The target is a helix-turn-helix (HTH) transcriptional regulator from the Terrabacteria group. The site is a mostly helical surface, rich in aromatic and methionine side chains, with charged residues alongside them.

Target sequence: MLKIENRRAKAEEDVRLVVADDIGRLYARYGLALSVGRVFGLLLASNQALSLDEIAETLGISKSGASVAARDLERIGIVNRLGTPGSKRVLYEATDQMESTFTGTFARVNDALQAMHRAESRLGGGKAKKRMRQMVEVHEFWLRESNDMMERWRRRRQNK

Starting binder, an 80-residue, three-helix miniprotein: MEFFLLQIYKLLYHILFQGPNFSFEQKIQIIENHRELVEDRFDNIDDDDDSDDEIEDLRRRARYFFEVFGDYFRKLHRNS

Predicted structure:
Amino acid sequence: MLKIENRRAKAEEDVRLVVADDIGRLYARYGLALSVGRVFGLLLASNQALSLDEIAETLGISKSGASVAARDLERIGIVNRLGTPGSKRVLYEATDQMESTFTGTFARVNDALQAMHRAESRLGGGKAKKRMRQMVEVHEFWLRESNDMMERWRRRRQNK
Amino acid sequence: MEFFLLQIYKLLYHILFQGPNFSFEQKIQIIENHRELVEDRFDNIDDDDDSDDEIEDLRRRARYFFEVFGDYFRKLHRNS
Repeated sequence: MLKIENRRAKAEEDVRLVVADDIGRLYARYGLALSVGRVFGLLLASNQALSLDEIAETLGISKSGASVAARDLERIGIVNRLGTPGSKRVLYEATDQMESTFTGTFARVNDALQAMHRAESRLGGGKAKKRMRQMVEVHEFWLRESNDMMERWRRRRQNK
Repeated sequence: MEFFLLQIYKLLYHILFQGPNFSFEQKIQIIENHRELVEDRFDNIDDDDDSDDEIEDLRRRARYFFEVFGDYFRKLHRNS
């Protein structure tokens, strides 16, 4: 009976750890330390804010390493540091106030899409044109779904 | 949930189109890993946050998002 709960908890950590590793590698390419990206990925994948002890234990890093990474993410503005009244325990979570960072991403994806549209229209046919059309279609889909999700998020915040 | 999904969509775009040149199998695994994370997040939603209809609509749209991205790379692999 206890075995079932242990397997569920382990499975949840495995998924978060995989996402943390993927995001860590991604953000290392953008100049973040691997540990910074892993902490960010863990916080994104988590349903609740985490303490430094929880971050360190889950990722298998030192508490000081978790603290440095969390502070860097807070300084960049993509993680919130949450204080607890009457306690020195601090929690961290991925911020929900990243609209400005998404605006820049939307602009870059739209620029790429427009360039791909022009390239597709100039290709005469064959595999190259078909591949470009497929890339256009997936970028159009990404923009549509992401804009719709952003608009839903904006309305939710305004009504609250 | 919307904020979480936006972060996932942004990260998937960066990883799959601006990241390292992953193999087809790696790209499919990356998509599946994020799909599993999203499903787990939906399974743990507090019912008091939103209407059941809105949550189910978001869940359907997220599933479709992952299907479209998986399908894109499968088509690309078949045509390579």

All structures and mutation effects here were computed, not measured.

The first design combined F17Y and F65R, and was probably a far weaker binder than the start. Binder Phe17 had touched target Val138 and His139, while Phe65 lay against target Phe141, Trp142 and Glu145. No reliable complex emerged. A charge may have suited that aromatic patch poorly, but neither mutation was tested alone.

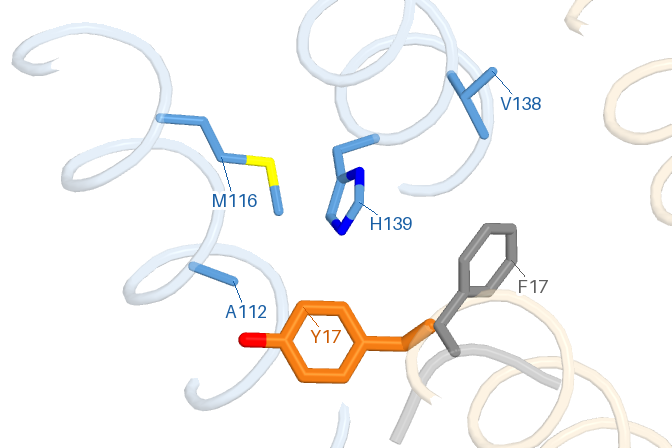
F17Y near target Val138 and His139, with the old side chain in gray, the new in orange and target residues in blue. In every panel, a dashed line is a polar contact in that particular model; the text counts only contacts that most of the models share.

The model suggested that K10H with N79D raised affinity. On helix 1, Lys10 had touched only target Phe102; histidine also reached Thr101 and hydrogen-bonded to Thr105. A compact, polar ring plausibly suited that mixed surface. Near the binder's C-terminus, Asp79 traded a backbone hydrogen bond with target Arg131 for a salt bridge to Lys130. Both mutations were carried forward.

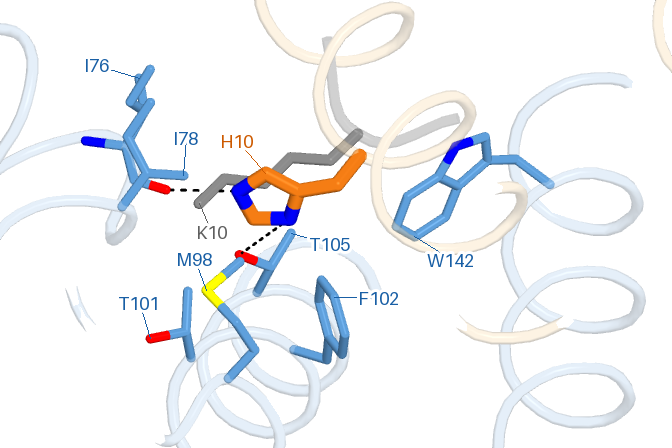
K10H beside target Thr101, Phe102 and Thr105.

Adding I8A and D79N gave the target a partner predicted to be tighter. Binder position 8 had no lasting target contact either way, and the restored Asn79 swapped the salt bridge for a backbone hydrogen bond with target Lys127. Binder His10, Leu11 and Ile15 gained contacts with target Ile76, Tyr30 and Gly31, respectively, so helix 1 may have settled more closely. This became the best design so far.

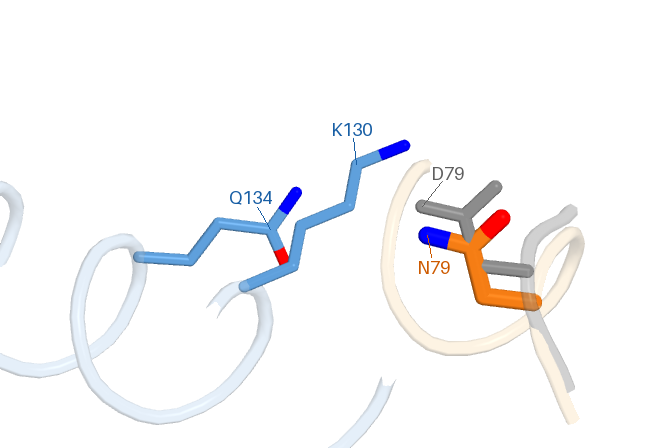
D79N near target Lys130 and Gln134.

Following E54W and R61N, the target was expected to be bound far worse than by the best design so far. Both lie on helix 3, where Glu54 had no consistent partner but Arg61 formed salt bridges with target Glu145 and Asp148. Losing those may have mattered, though the new complex was too uncertain to inspect.

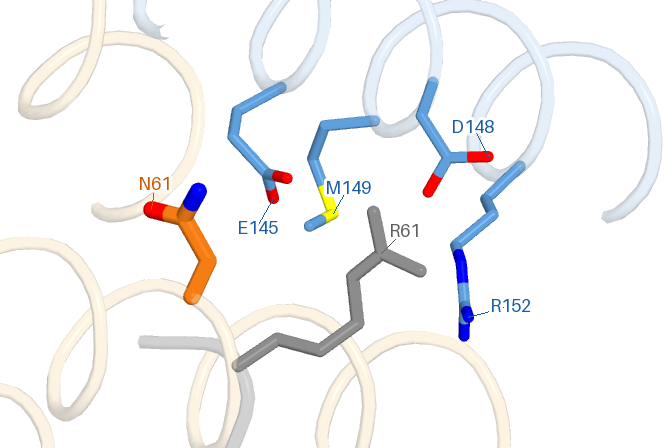
R61N overlaid on the earlier pose, near target Glu145, Asp148 and Arg152.

Against the best design so far, the H10Q and H34A variant was probably much weaker. Binder Gln10 kept the hydrogen bond to target Thr105 but lost Thr101 and Ile76, including a bond to the latter's backbone. On helix 2, Ala34 still touched target Tyr30 but could not hydrogen-bond to its backbone. Either loss could have been responsible.

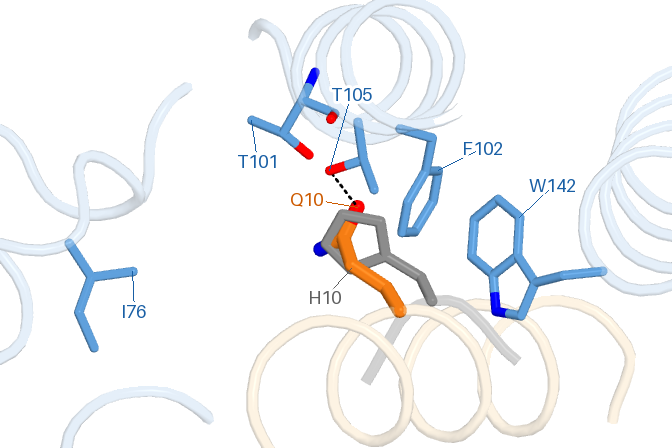
H10Q among target Ile76, Thr101, Phe102 and Thr105.

Modelled affinity stayed about where it was with I15T and D50L. Binder Thr15 gave up target Leu32 but hydrogen-bonded to the Tyr30 backbone. In a binder loop, Leu50 rested against target Arg156 in place of a salt bridge. The trades may have balanced out, and neither was kept.

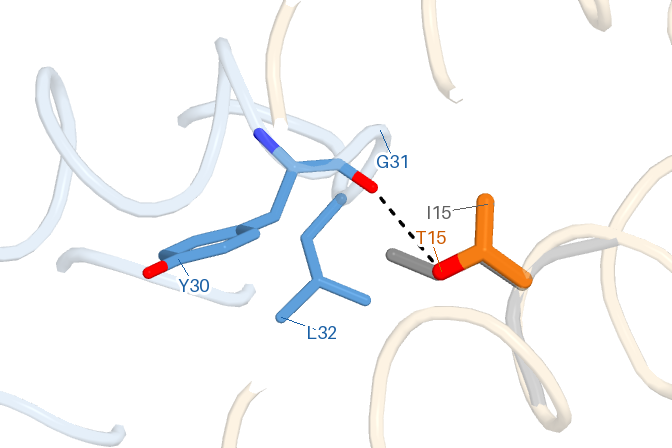
I15T beside target Tyr30, Gly31 and Leu32.

Introducing F3L and L11V made the binder a far looser partner in the prediction. Binder Leu3 retained target Phe102 and Trp153 but lost Met98. Leu11 had nestled among target Tyr27, Tyr30 and Ile76, whereas valine only grazed Tyr30. Both replacements were hydrophobic but smaller, suggesting that reach mattered.

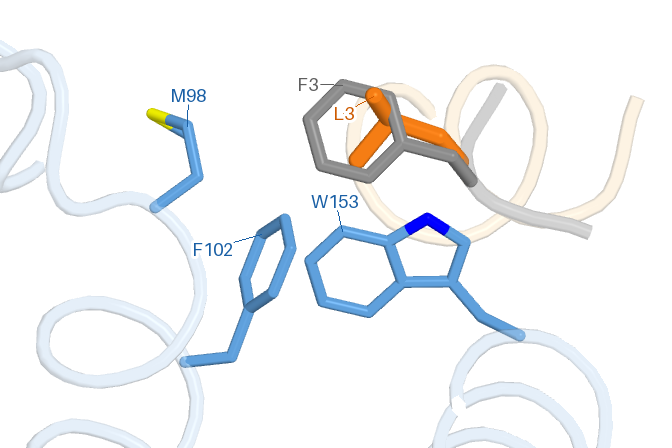
F3L against target Met98, Phe102 and Trp153.

After L11A and F65W, computed binding was worse than for the best design so far. Binder Ala11 lost the leucine's contacts, and nearby Ile15 left target Tyr30 and Gly31. Trp65 met the same target residues as phenylalanine had, which made the shortened position 11 the likelier cause.

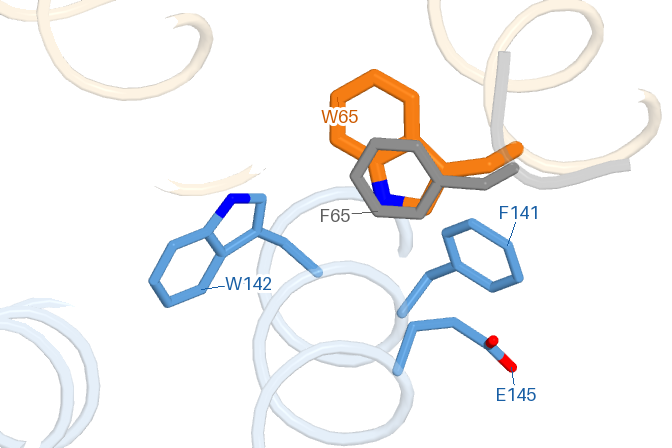
F65W against target Phe141, Trp142 and Glu145.

The H34F and N79D variant was probably weaker than the best design so far. Binder Phe34, which has no polar group, lost both the contact and the hydrogen bond with target Tyr30, while Asp79 again paired with target Lys130. N79D had earlier accompanied a gain, so position 34 seemed the stronger suspect.

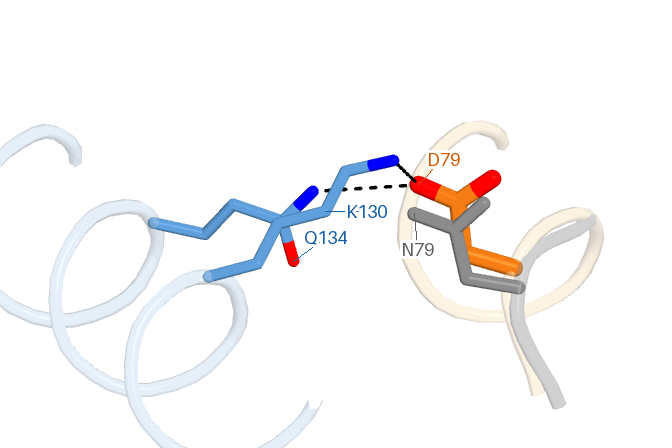
N79D near target Lys130 and Gln134, with the old binder overlaid on the new pose.

The model put affinity lower with H14F and H34Y. Binder position 14 switched from target Ile76 to Tyr30 and Thr105, while binder Leu11, Ile15 and Tyr34 all lost Tyr30. The larger rings may have disturbed the fit around that tyrosine.

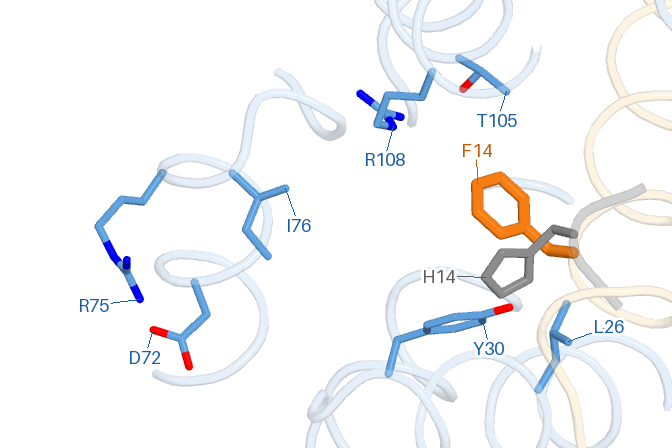
H14F among target Tyr30, Ile76 and Thr105.

With Q18G and H34N, the target was predicted to find the binder a tighter partner. Binder Gly18 preserved a backbone hydrogen bond with target Arg75, and Asn34 preserved the bond to the target's Tyr30 backbone, an amide standing in for histidine. Binder Glu54 gained a salt bridge to target Arg156, but Ile15 and Phe17 lost some packing, so the contacts did not clearly explain the gain. This became the best design so far.

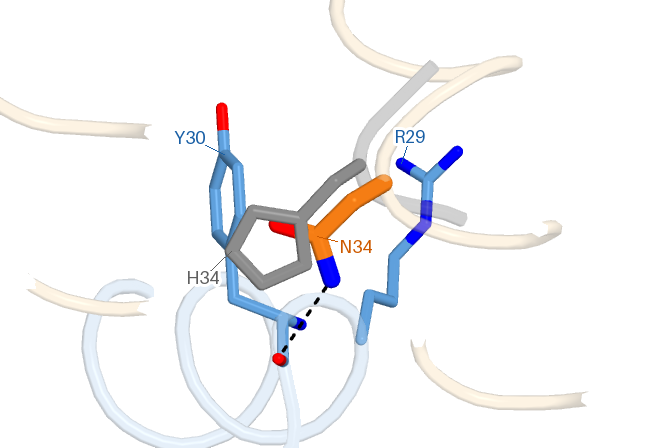
H34N beside target Arg29 and Tyr30.

Following F3V and R61Y, binding was expected to be far worse than for that design. The mutations removed the binder ring lying against target Met98, Phe102 and Trp153, along with the charge paired to target Glu145 and Asp148. The variant could not be placed reliably, leaving the cause open.

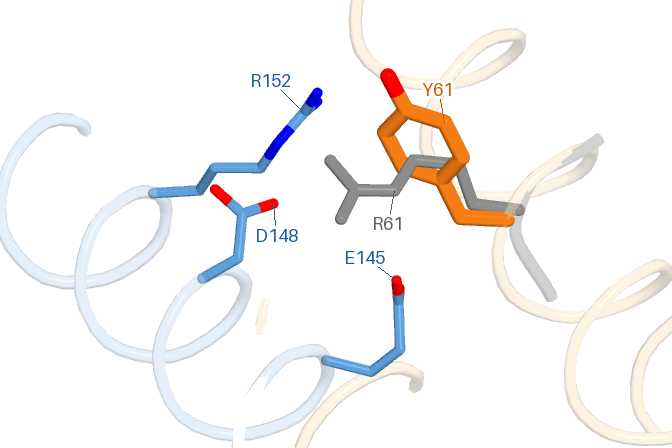
R61Y overlaid on the earlier pose, near target Glu145, Asp148 and Arg152.

Compared with the best design so far, the L11R and F65L variant was probably far weaker. No dependable binding mode was found. Arginine presumably fitted poorly among target Tyr27, Tyr30 and Ile76, and leucine offered less surface to target Phe141 and Trp142.

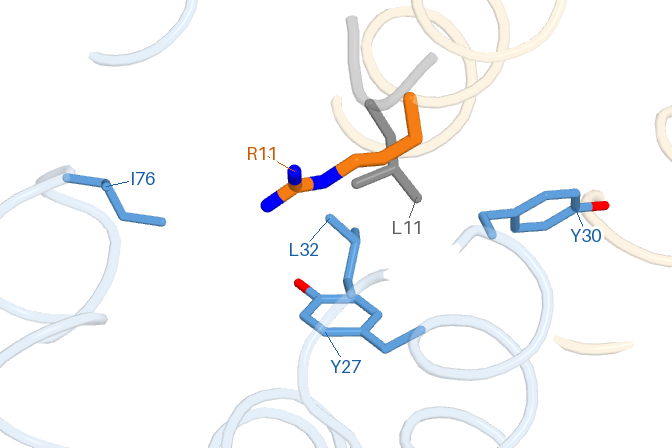
L11R near target Tyr27, Tyr30 and Ile76.

The model suggested that F3V with H14L left affinity much lower. Binder Val3 reached only target Trp153, and Leu14 kept target Ile76 but could not hydrogen-bond to Thr105. Binder Asn34 also lost its bond to target Tyr30, hinting at wider loosening.

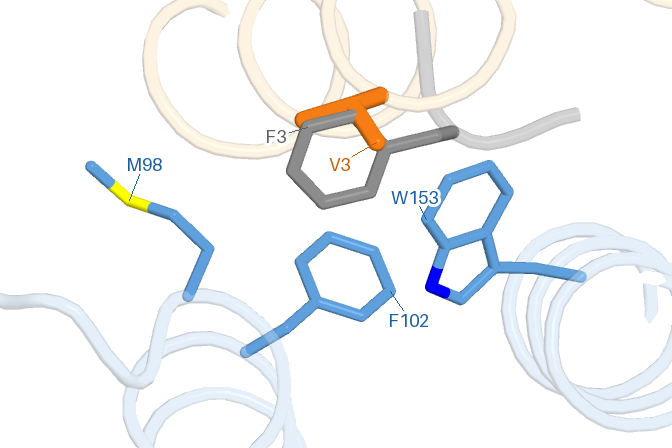
F3V near target Met98, Phe102 and Trp153.

Engineering in L11I and N34F gave a partner predicted to be far looser. The binder shifted: Ile11 met target Ile23 instead of the leucine's partners, Phe34 left target Tyr30 to brush Val19 and Asp22, and binder His10 and His14 lost target Ile76. Either isoleucine's different branching or the missing hydrogen bond could have prompted the move.

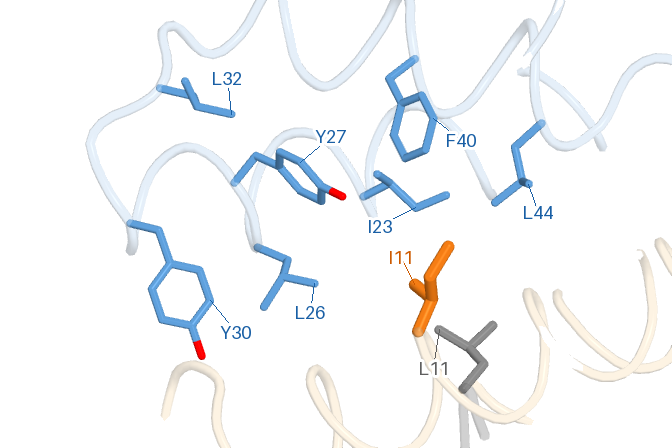
L11I among target Ile23, Tyr27 and Tyr30.

After F17R and I30Q, modelled binding was far worse than for the best design so far. Binder Phe17 had touched target His139, and binder Ile30 the target loop at Gly31. These spots may prefer nonpolar side chains, but there was no trustworthy structure to check.

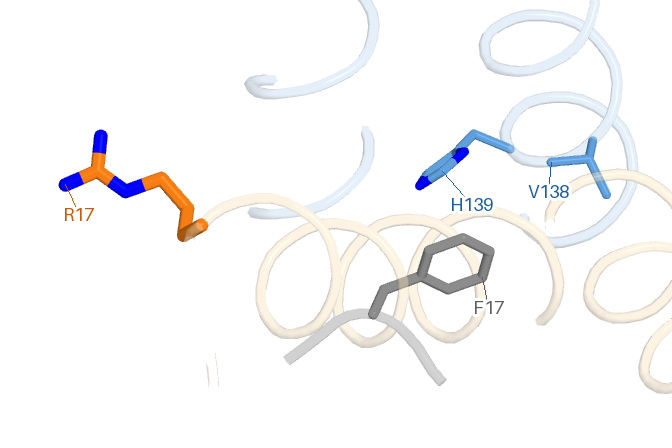
F17R overlaid on the earlier pose, near target Val138 and His139.

The L11K and I15M variant was probably a much weaker binder than the best design so far. Binder Lys11 held none of the leucine's contacts, and Met15 touched target Tyr30 instead of Gly31. Binder Gly18 also lost its bond with target Arg75. As with arginine, a charge at position 11 seemed ill matched to the hydrophobic surroundings.

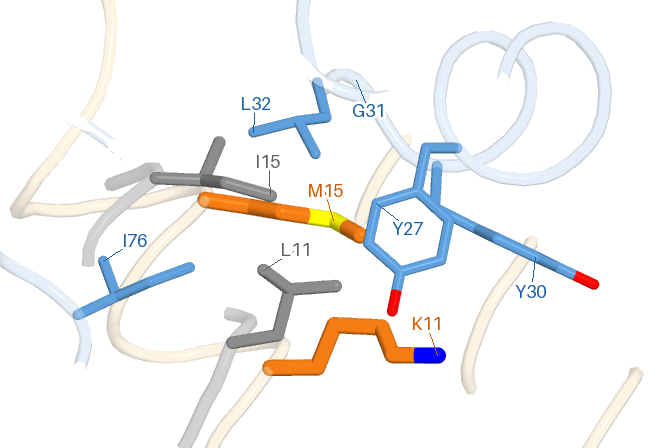
L11K and I15M near target Tyr27, Tyr30, Gly31 and Ile76.

The best design overall carried I8A, K10H, Q18G and H34N. It was predicted to bind far better than the start, with a confidently modelled interface.

Final sequence: MEFFLLQAYHLLYHILFGGPNFSFEQKIQIIENNRELVEDRFDNIDDDDDSDDEIEDLRRRARYFFEVFGDYFRKLHRNS

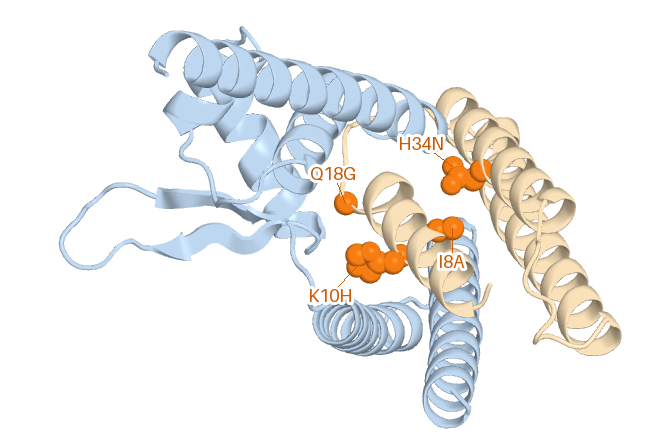
The final complex, with the target in pale blue, the binder in pale orange and side chains that differ from the start as orange spheres.

Because mutations came in pairs, preferences at single positions remain inferences. On binder helix 1, the predictions favored a large aromatic at position 3 against target Met98, Phe102 and Trp153, leucine at 11 among target Tyr27, Tyr30 and Ile76, and phenylalanine at 17 by target His139. They favored hydrogen-bonding histidines at 10 and 14 near target Ile76 and Thr105, and a compact donor such as asparagine at 34 for the target's Tyr30 backbone. On helix 3, they favored Arg61 opposite target Glu145 and Asp148, and Phe65 against target Phe141 and Trp142.

The changes to avoid, by the same predictions, were smaller side chains at binder positions 3 and 11, charges at 11, 17 and 65, phenylalanine or tyrosine at 34, and loss of the positive charge at 61.